# Fitting a minibinder to a MarR-type helical surface

How can a small protein cover a hydrophobic patch while also satisfying the charged and polar groups around it? That is the problem posed by this target, an HTH marR-type domain-containing protein from Actinomycetes, whose site mixes leucine, methionine and phenylalanine with histidine, arginines and carboxylates. The binder has 64 residues, forming two helices joined by an aspartate-rich loop.

Target sequence: MTNDSPLTPAELRVWQSLGRLVHILPRALEEDMSRTGLNMTEFAVLFLLDSAPDRRMRMSDLANAAGLTASRITRVVDGLSRHGYLRKERHSSDRRGSEAILTDRGREGLATAQPAHLASAHRRIIDHLSSADVENLADMLDRILENLSEGRGESEEV

Starting binder: LSPRERVVKEFAEAWGFVNREAAAENGDDDDDDDDDLPDDVAALKALIFQWYSISYWYYKAQEQ

Structure prediction before any mutation:
Amino acid sequence: MTNDSPLTPAELRVWQSLGRLVHILPRALEEDMSRTGLNMTEFAVLFLLDSAPDRRMRMSDLANAAGLTASRITRVVDGLSRHGYLRKERHSSDRRGSEAILTDRGREGLATAQPAHLASAHRRIIDHLSSADVENLADMLDRILENLSEGRGESEEV
Amino acid sequence: LSPRERVVKEFAEAWGFVNREAAAENGDDDDDDDDDLPDDVAALKALIFQWYSISYWYYKAQEQ
């Protein structure tokens, strides 16, 4: 028997609020980030490079990690390279591969985005909650997420 | 994996998934600049990026 009871008014408010956040929050965050000097794809490329060993990745791996076509990653990398945020290096032992390497200037460009990202999170969400609200919300979200993860069959029981 | 490394892996999975789904839906092979993305895709990518970048910086700061 599937539980199909109507939601209570409070339960409906939770459901609607989650749906509205999914719809509204991403646009608000995009607006906040649009005032930086780099677009989101440029930041993602720099972020992936900063997180990689020796701050370098093969162009094919970078494209795959960023979910971009070969032509699009090449365009983005070339633009960032022109601004000195990264450089390309050709592997002599690999005829098909070049690597993108994050420069010190690229690290600095990425680091200036960090305060804007934190300010956006505070302005849009955290500043509207008390410390107790934050703790309670984190606990409630943790319970929901744990249930969703278990529903994917990660535990084995008889 | 360290918490920082796990954040990067999760980011790549979420970000790459959204981009591949958007490309498959549109059928566009070679003109994928940001100006051509649907508004809802661009907004979802902003959420994913900010989510994981803040988490990444948090764990990076915890490492000595």
């Amino acid at each position: 028997m599937t539980n199909d009871s109507p939601l209570t008014p409070a339960e409906l408010r939770v459901w609607q609020s989650l749906g509205r956040l999914v719809h509204i929050l991403p646009r608000a965050l995009e607006e906040d980030m649009s005032r930086t000097g780099l677009n989101m794809t440029e930041f993602a490329v720099l972020f992936l490079l900063d997180s990689a060993p020796d701050r370098r990745m093969r162009m094919s791996d970078l494209a795959n990690a960023a979910g971009l076509t070969a032509s699009r990653i090449t365009r983005v990398v070339d633009g960032l390279s022109r601004h000195g945020y990264l450089r390309k290096e050709r592997h002599s032992s690999d005829r098909r591969g070049s690597e993108a390497i994050l420069t010190d200037r690229g690290r600095e460009g990425l680091a200036t985005a960090q305060p804007a990202h934190l300010a956006s999170a505070h302005r849009r969400i955290i500043d509207h909650l008390s410390s107790a609200d934050v703790e309670n919300l984190a606990d409630m979200l943790d319970r929901i997420l744990e249930n969703l993860s278990e529903g994917r069959g990660e535990s084995e029981e008889v | 994996l360290s918490p920082r490394e796990r954040v990067v892996k999760e980011f790549a999975e979420a970000w790459g998934f959204v981009n591949r789904e958007a490309a498959a839906e549109n059928g566009d092979d070679d003109d994928d600049d940001d100006d051509d993305l649907p508004d809802d895709v661009a907004a979802l990518k902003a959420l994913i990026f900010q989510w994981y970048s803040i988490s990444y910086w948090y764990y990076k700061a915890q490492e000595q």

Every structure and every verdict on binding here comes from computation, not measurement. Each trial is compared with the reference, the best design so far. Target residues are labelled as such; all others belong to the binder.

## Trial 1

Asp33Leu with Leu47Arg is disfavored by the calculation. Loop residue Asp33 only grazes target Arg72, whereas Leu47, in helix 2, rests against target Pro26 and Leu29. A charge probably suits that nonpolar patch poorly, but the variant cannot be placed reliably.

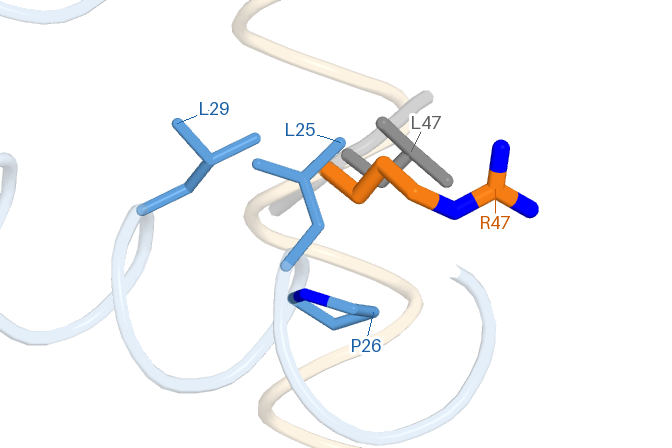
Leu47Arg near target Leu25, Pro26 and Leu29, with the old side chain gray, the new orange and target residues blue. Throughout, dashed lines are the polar contacts of just the one model drawn; the text counts only contacts that most of the models share.

## Trial 2

The calculation disfavors Trp15Met with Trp57Leu. Trp15, in helix 1, covers target Met40, Thr41 and Ala44 and hydrogen-bonds to the target's Ala66 backbone. Trp57, in helix 2, meets target Leu110, Gln114 and His117. Smaller side chains may leave gaps, though no dependable pose emerges.

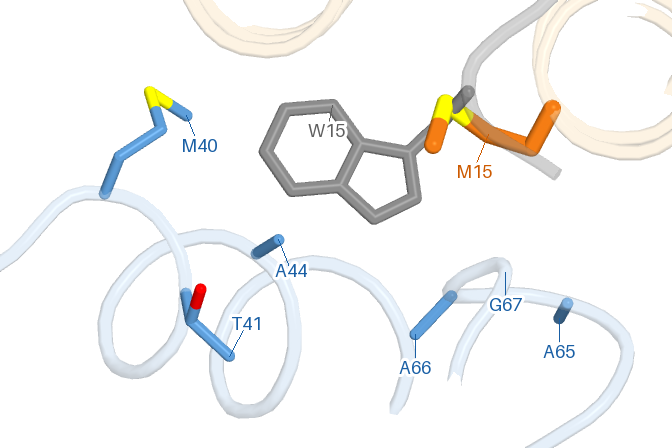
Trp15Met beside target Met40, Ala44 and Ala66.

## Trial 3

Gly16Leu, Leu37Gly and Gln50Lys are disfavored together. Gly16 scarcely reaches the target and Leu37 has no lasting contact, but Gln50, in helix 2, hydrogen-bonds to target Ser120 and the target's His117 backbone. Lysine may substitute poorly for that neutral amide; the variant's placement is uncertain.

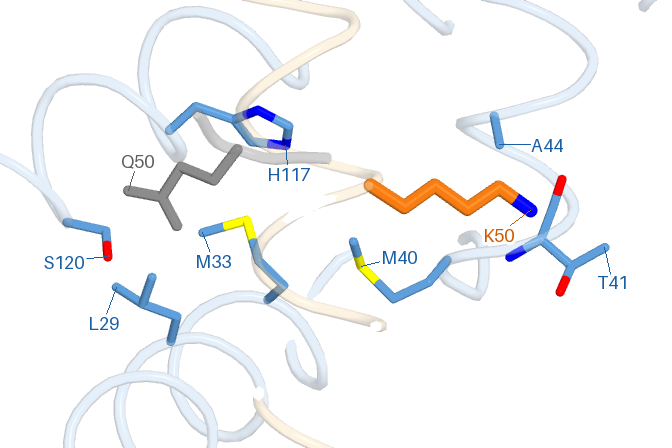
Gln50Lys overlaid on the earlier design's pose, near target Leu29, His117 and Ser120.

## Trial 4

Phe11Arg with Asp33Ala comes out disfavored. Phe11, in helix 1, nestles against target Ala44, Phe47 and Leu48, while Asp33 is peripheral. Burying arginine there would plausibly be costly, although there is no trustworthy pose to check.

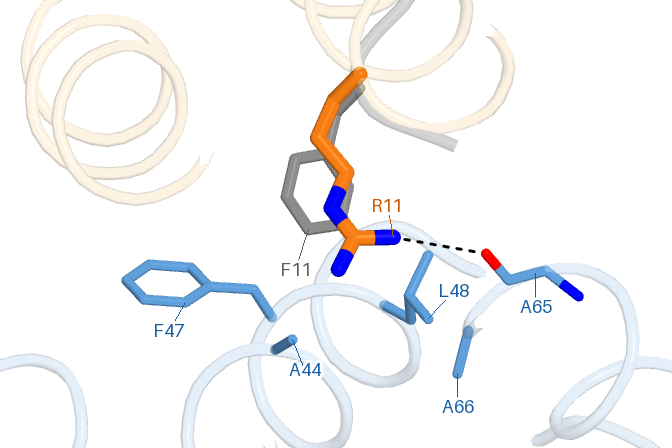
Phe11Arg facing target Ala44, Phe47 and Leu48.

## Trial 5

Asp32Leu is favored and enters the reference. This loop position loses its backbone hydrogen bond to target Arg72, while neighbouring Asp33 gains a salt bridge to that arginine. Removing one of many adjacent charges may let the loop settle differently. Elsewhere, Lys45 gains contact with target Met40, and Phe49 leaves target Met40 and Ala44.

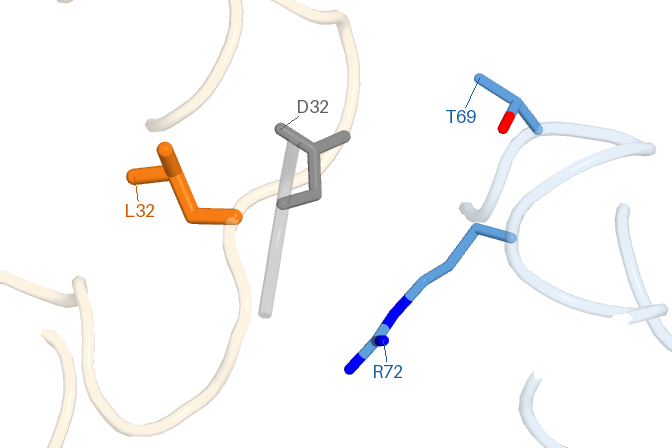
Asp32Leu near target Thr69 and Arg72.

## Trial 6

Pairing Val8Glu with Gln50Lys is disfavored. In helix 1, Glu8 exchanges packing against target Ser51 for a hydrogen bond. Lys50 still hydrogen-bonds to target His117 and Ser120 but stops packing against target Met33 and His117, and Phe11 slips off target Phe47 and Leu48. The polar contacts apparently do not repay the lost packing.

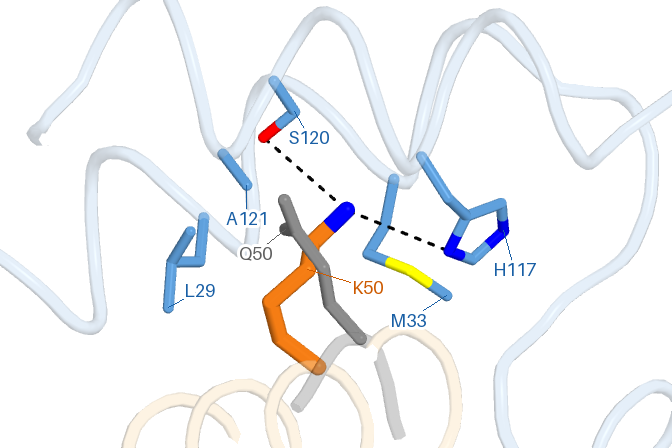
Gln50Lys among target Met33, His117 and Ser120.

## Trial 7

The calculation disfavors Phe11Gly with Lys60Met. Glycine removes the ring that covers target Ala44, Phe47 and Leu48, and methionine cannot keep helix 2's salt bridge to target Asp50. Either loss could matter, and the complex cannot be modelled reliably.

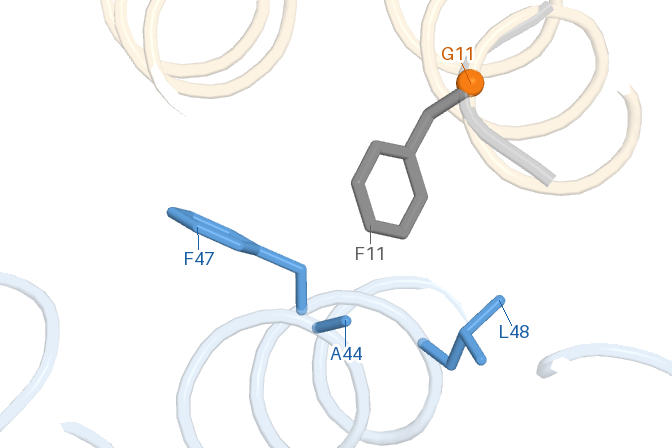
Phe11Gly opposite target Ala44, Phe47 and Leu48.

## Trial 8

Asn19Asp, Arg20Val and Asp40Leu are disfavored as a set. Asn19, in helix 1, hydrogen-bonds to the backbone of target Ala66; the other two only skim the target. Aspartate lacks asparagine's hydrogen-bond donor, a possible explanation that the uncertain pose cannot confirm.

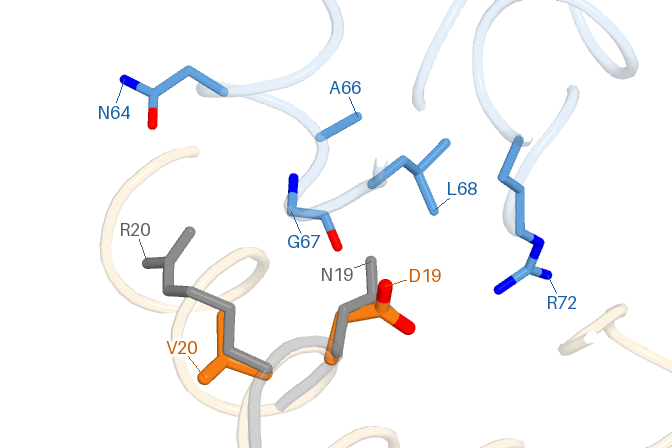
Asn19Asp and Arg20Val near target Asn64, Ala66 and Gly67.

## Trial 9

Lys45Arg with Ser53Tyr is strongly favored, and both helix 2 edits carry forward. Arg45 hydrogen-bonds to target Thr41, where lysine leaned on target Met40. Tyr53 gives up serine's bond to target His117 but lies against target Leu110, Ala113, Gln114 and His117, hydrogen-bonding to the backbone there. Phe49 also regains target Met40 and Ala44. Longer reach and fuller packing probably help, though neither edit is isolated.

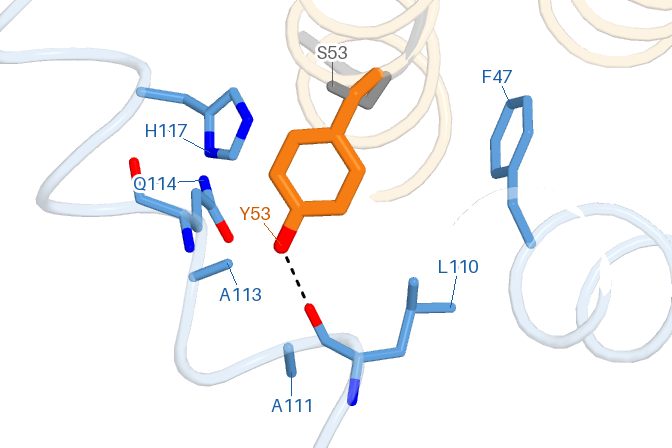
Ser53Tyr beside target Leu110, Gln114 and His117.

## Trial 10

Ala42Lys with Arg45Lys is disfavored. Position 42, in helix 2, merely brushes target Glu30 either way. Lys45 returns to target Met40, the bond to target Thr41 disappears, and Phe49 again loses target Met40 and Ala44. This pattern suggests that arginine helps Phe49 seat itself.

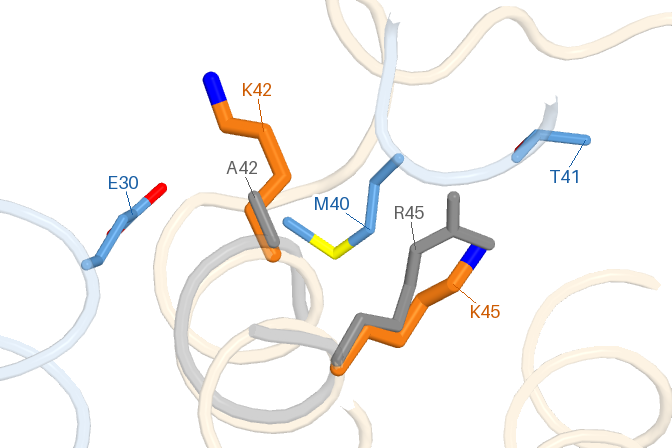
Arg45Lys and Ala42Lys with target Glu30, Met40 and Thr41.

## Trial 11

Gly16Ser, Ala42Lys and Tyr53Ser together are neither favored nor disfavored, so the reference stands. Ser16 and Lys42 make only glancing contacts. Ser53 surrenders tyrosine's packing but recovers the hydrogen bond to target His117, while Trp57 shifts onto target Ala113 and His117. That rearrangement may compensate for the missing ring.

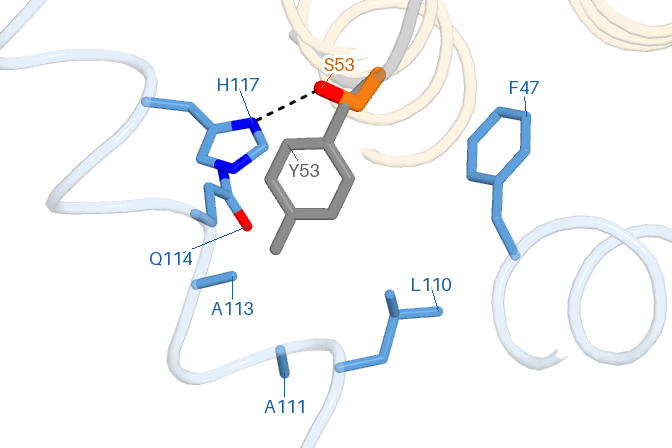
Tyr53Ser near target Leu110, Gln114 and His117.

## Trial 12

The calculation strongly disfavors Leu44Pro with Tyr56Leu. Tyr56 lies against target Phe47, Asp50 and Ser51 and hydrogen-bonds to that aspartate; leucine keeps only the phenylalanine contact. Position 44 hardly meets the target, but proline could distort helix 2, so both edits may contribute.

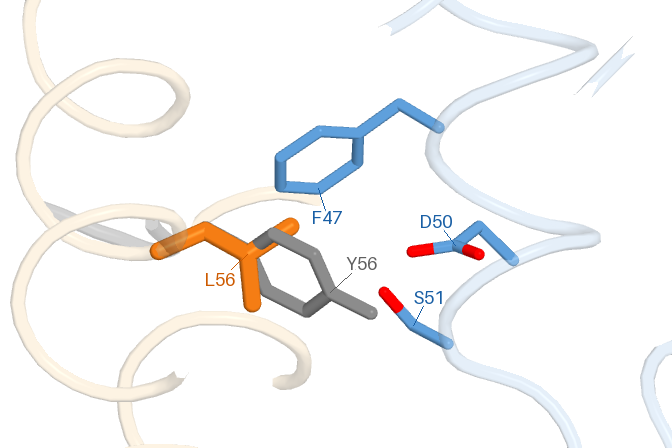
Tyr56Leu facing target Phe47, Asp50 and Ser51.

## Trial 13

On its own, Gln50Phe is disfavored. The ring contacts target Leu29, His117, Ser120 and Ala121 but forfeits glutamine's hydrogen bonds. Leu47 also loses target Leu29, and Phe49 trades target His117 for target Met33, suggesting that the added bulk displaces its neighbours.

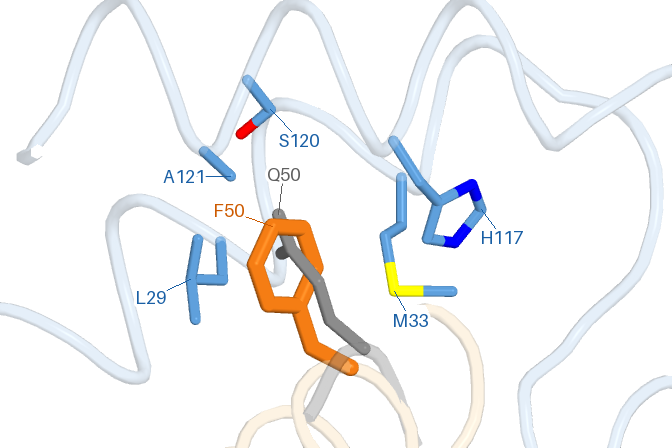
Gln50Phe among target Leu29, His117, Ser120 and Ala121.

## Trial 14

Ala42Lys, Gln50Val and Trp57Asn are favored, and all three join the reference. Val50 lacks glutamine's hydrogen bonds yet fits against target Leu29, Met33 and His117, so phenylalanine's problem may be size. Asn57 replaces tryptophan's broad packing with contact and a hydrogen bond to target Gln114, while Lys42 stays marginal. Tyr53 loses its backbone partners but reaches target Phe47, and Asp31 gains a salt bridge to target Arg75. The credit cannot be divided.

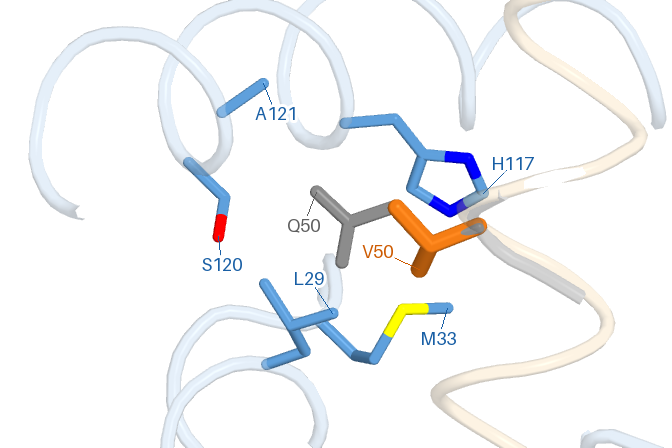
Gln50Val beside target Leu29, Met33 and His117.

## Trial 15

Combining Asp30Gln, Lys42Ser and Tyr53Leu is strongly disfavored. Loop position 30 loses its hydrogen bonds to target Thr69, Ser71 and Arg75. Leu53 keeps target Phe47 and Leu110 but misses target Gln114 and His117. These losses seem to outweigh gains such as Ser42's hydrogen bond to target Glu30.

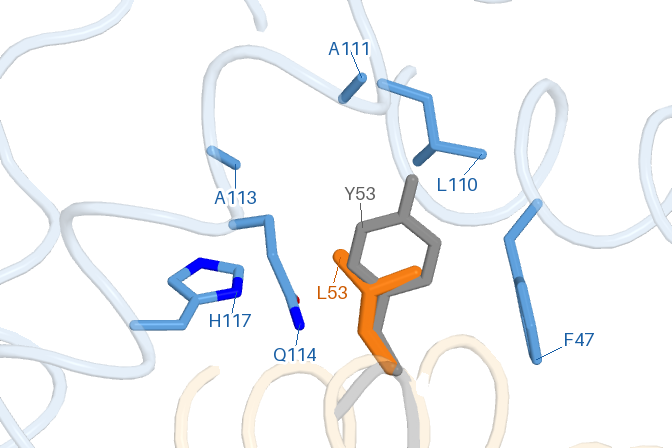
Tyr53Leu near target Phe47, Leu110 and Gln114.

## Trial 16

Ala12Ser with Arg45Gly is disfavored by the calculation. Ser12, in helix 1, adds a hydrogen bond to the backbone of target Ala65. However, Gly45 loses the bond to target Thr41, and Phe49 again leaves target Met40. Glycine's flexibility may also loosen helix 2.

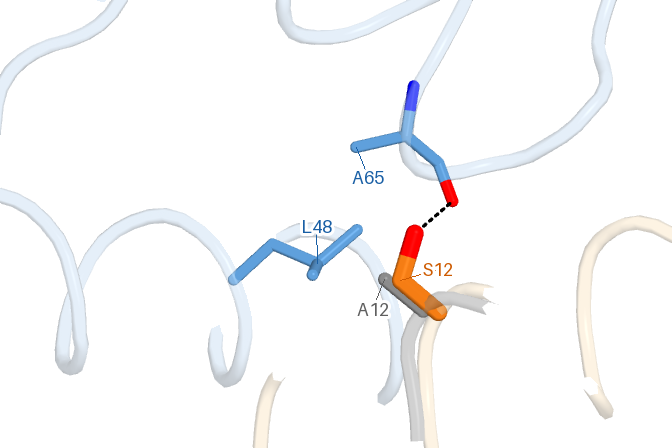
Ala12Ser next to target Leu48 and Ala65.

## Trial 17

The calculation favors Phe17Arg with Tyr52Ala, and both are kept. Position 17, in helix 1, has no persistent target contact in either form. In helix 2, Ala52 sits against target Phe47, which tyrosine only grazed. Phe49 regains target Ala44, and Tyr53 again bonds to the target's Leu110 backbone. Less bulk may allow a closer fit; the contacts reveal no role for Arg17.

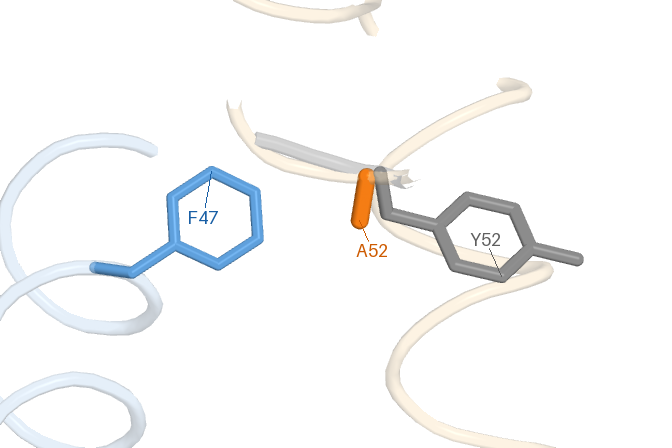
Tyr52Ala beside target Phe47.

## Trial 18

Lys42Ala leaves the calculation essentially indifferent, and Lys42 stays. Both side chains just brush target Glu30, and Asp31's salt bridge to target Arg75 lapses without evident cost. This tolerance suggests that the other edits drive trials 10 and 14.

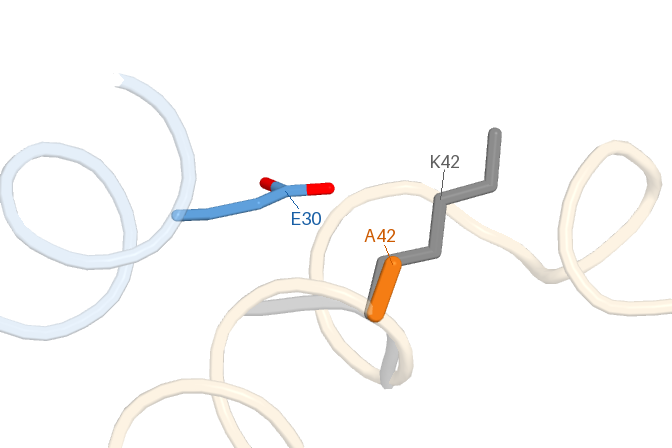
Lys42Ala near target Glu30.

## What this target wants

The best design, from trial 17, carries Phe17Arg, Asp32Leu, Ala42Lys, Lys45Arg, Gln50Val, Tyr52Ala, Ser53Tyr and Trp57Asn. It is strongly favored over the start, and its interface is predicted with confidence.

Final binder: LSPRERVVKEFAEAWGRVNREAAAENGDDDDLDDDDLPDDVKALRALIFVWAYISYNYYKAQEQ

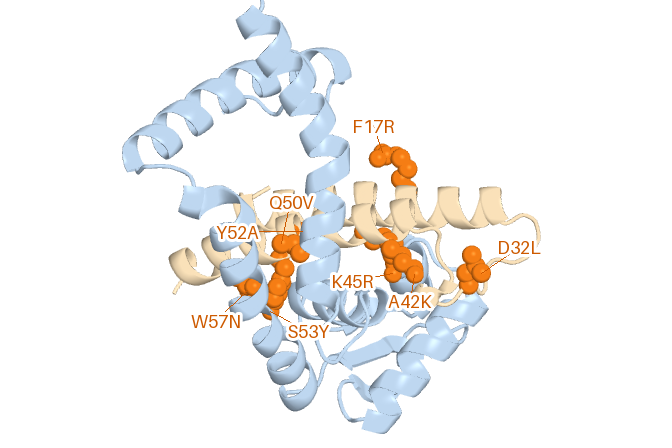
The final complex, with the target pale blue, the binder pale orange and side chains that differ from the start as orange spheres.

The predictions favor a hydrophobic centre: aromatic Phe11, Trp15 and Phe49 over the target helix bearing Met40, Ala44 and Phe47, with the binder's Leu47 against target Pro26 and Leu29. Compact residues at 50 and 52 appear to suit the spaces alongside. Tyr53 fits against target Leu110 and Gln114, although one serine variant fares similarly.

Around this centre, the favored designs match polar partners: Asn19 with the target's Ala66 backbone, Arg45 with target Thr41, Asn57 with target Gln114, and Tyr56 and Lys60 with target Asp50. Loop aspartates face target Arg72 and Arg75, though leucine is preferred at 32. Position 42 accepts alanine or lysine.

The predictions argue against phenylalanine at 50. Less certainly, because the edits come in combinations, they disfavor positive charge at 11, 47 or 50, removing the rings at 11, 15 or 56, replacing Asp30 or Arg45, and putting proline or glycine into helix 2.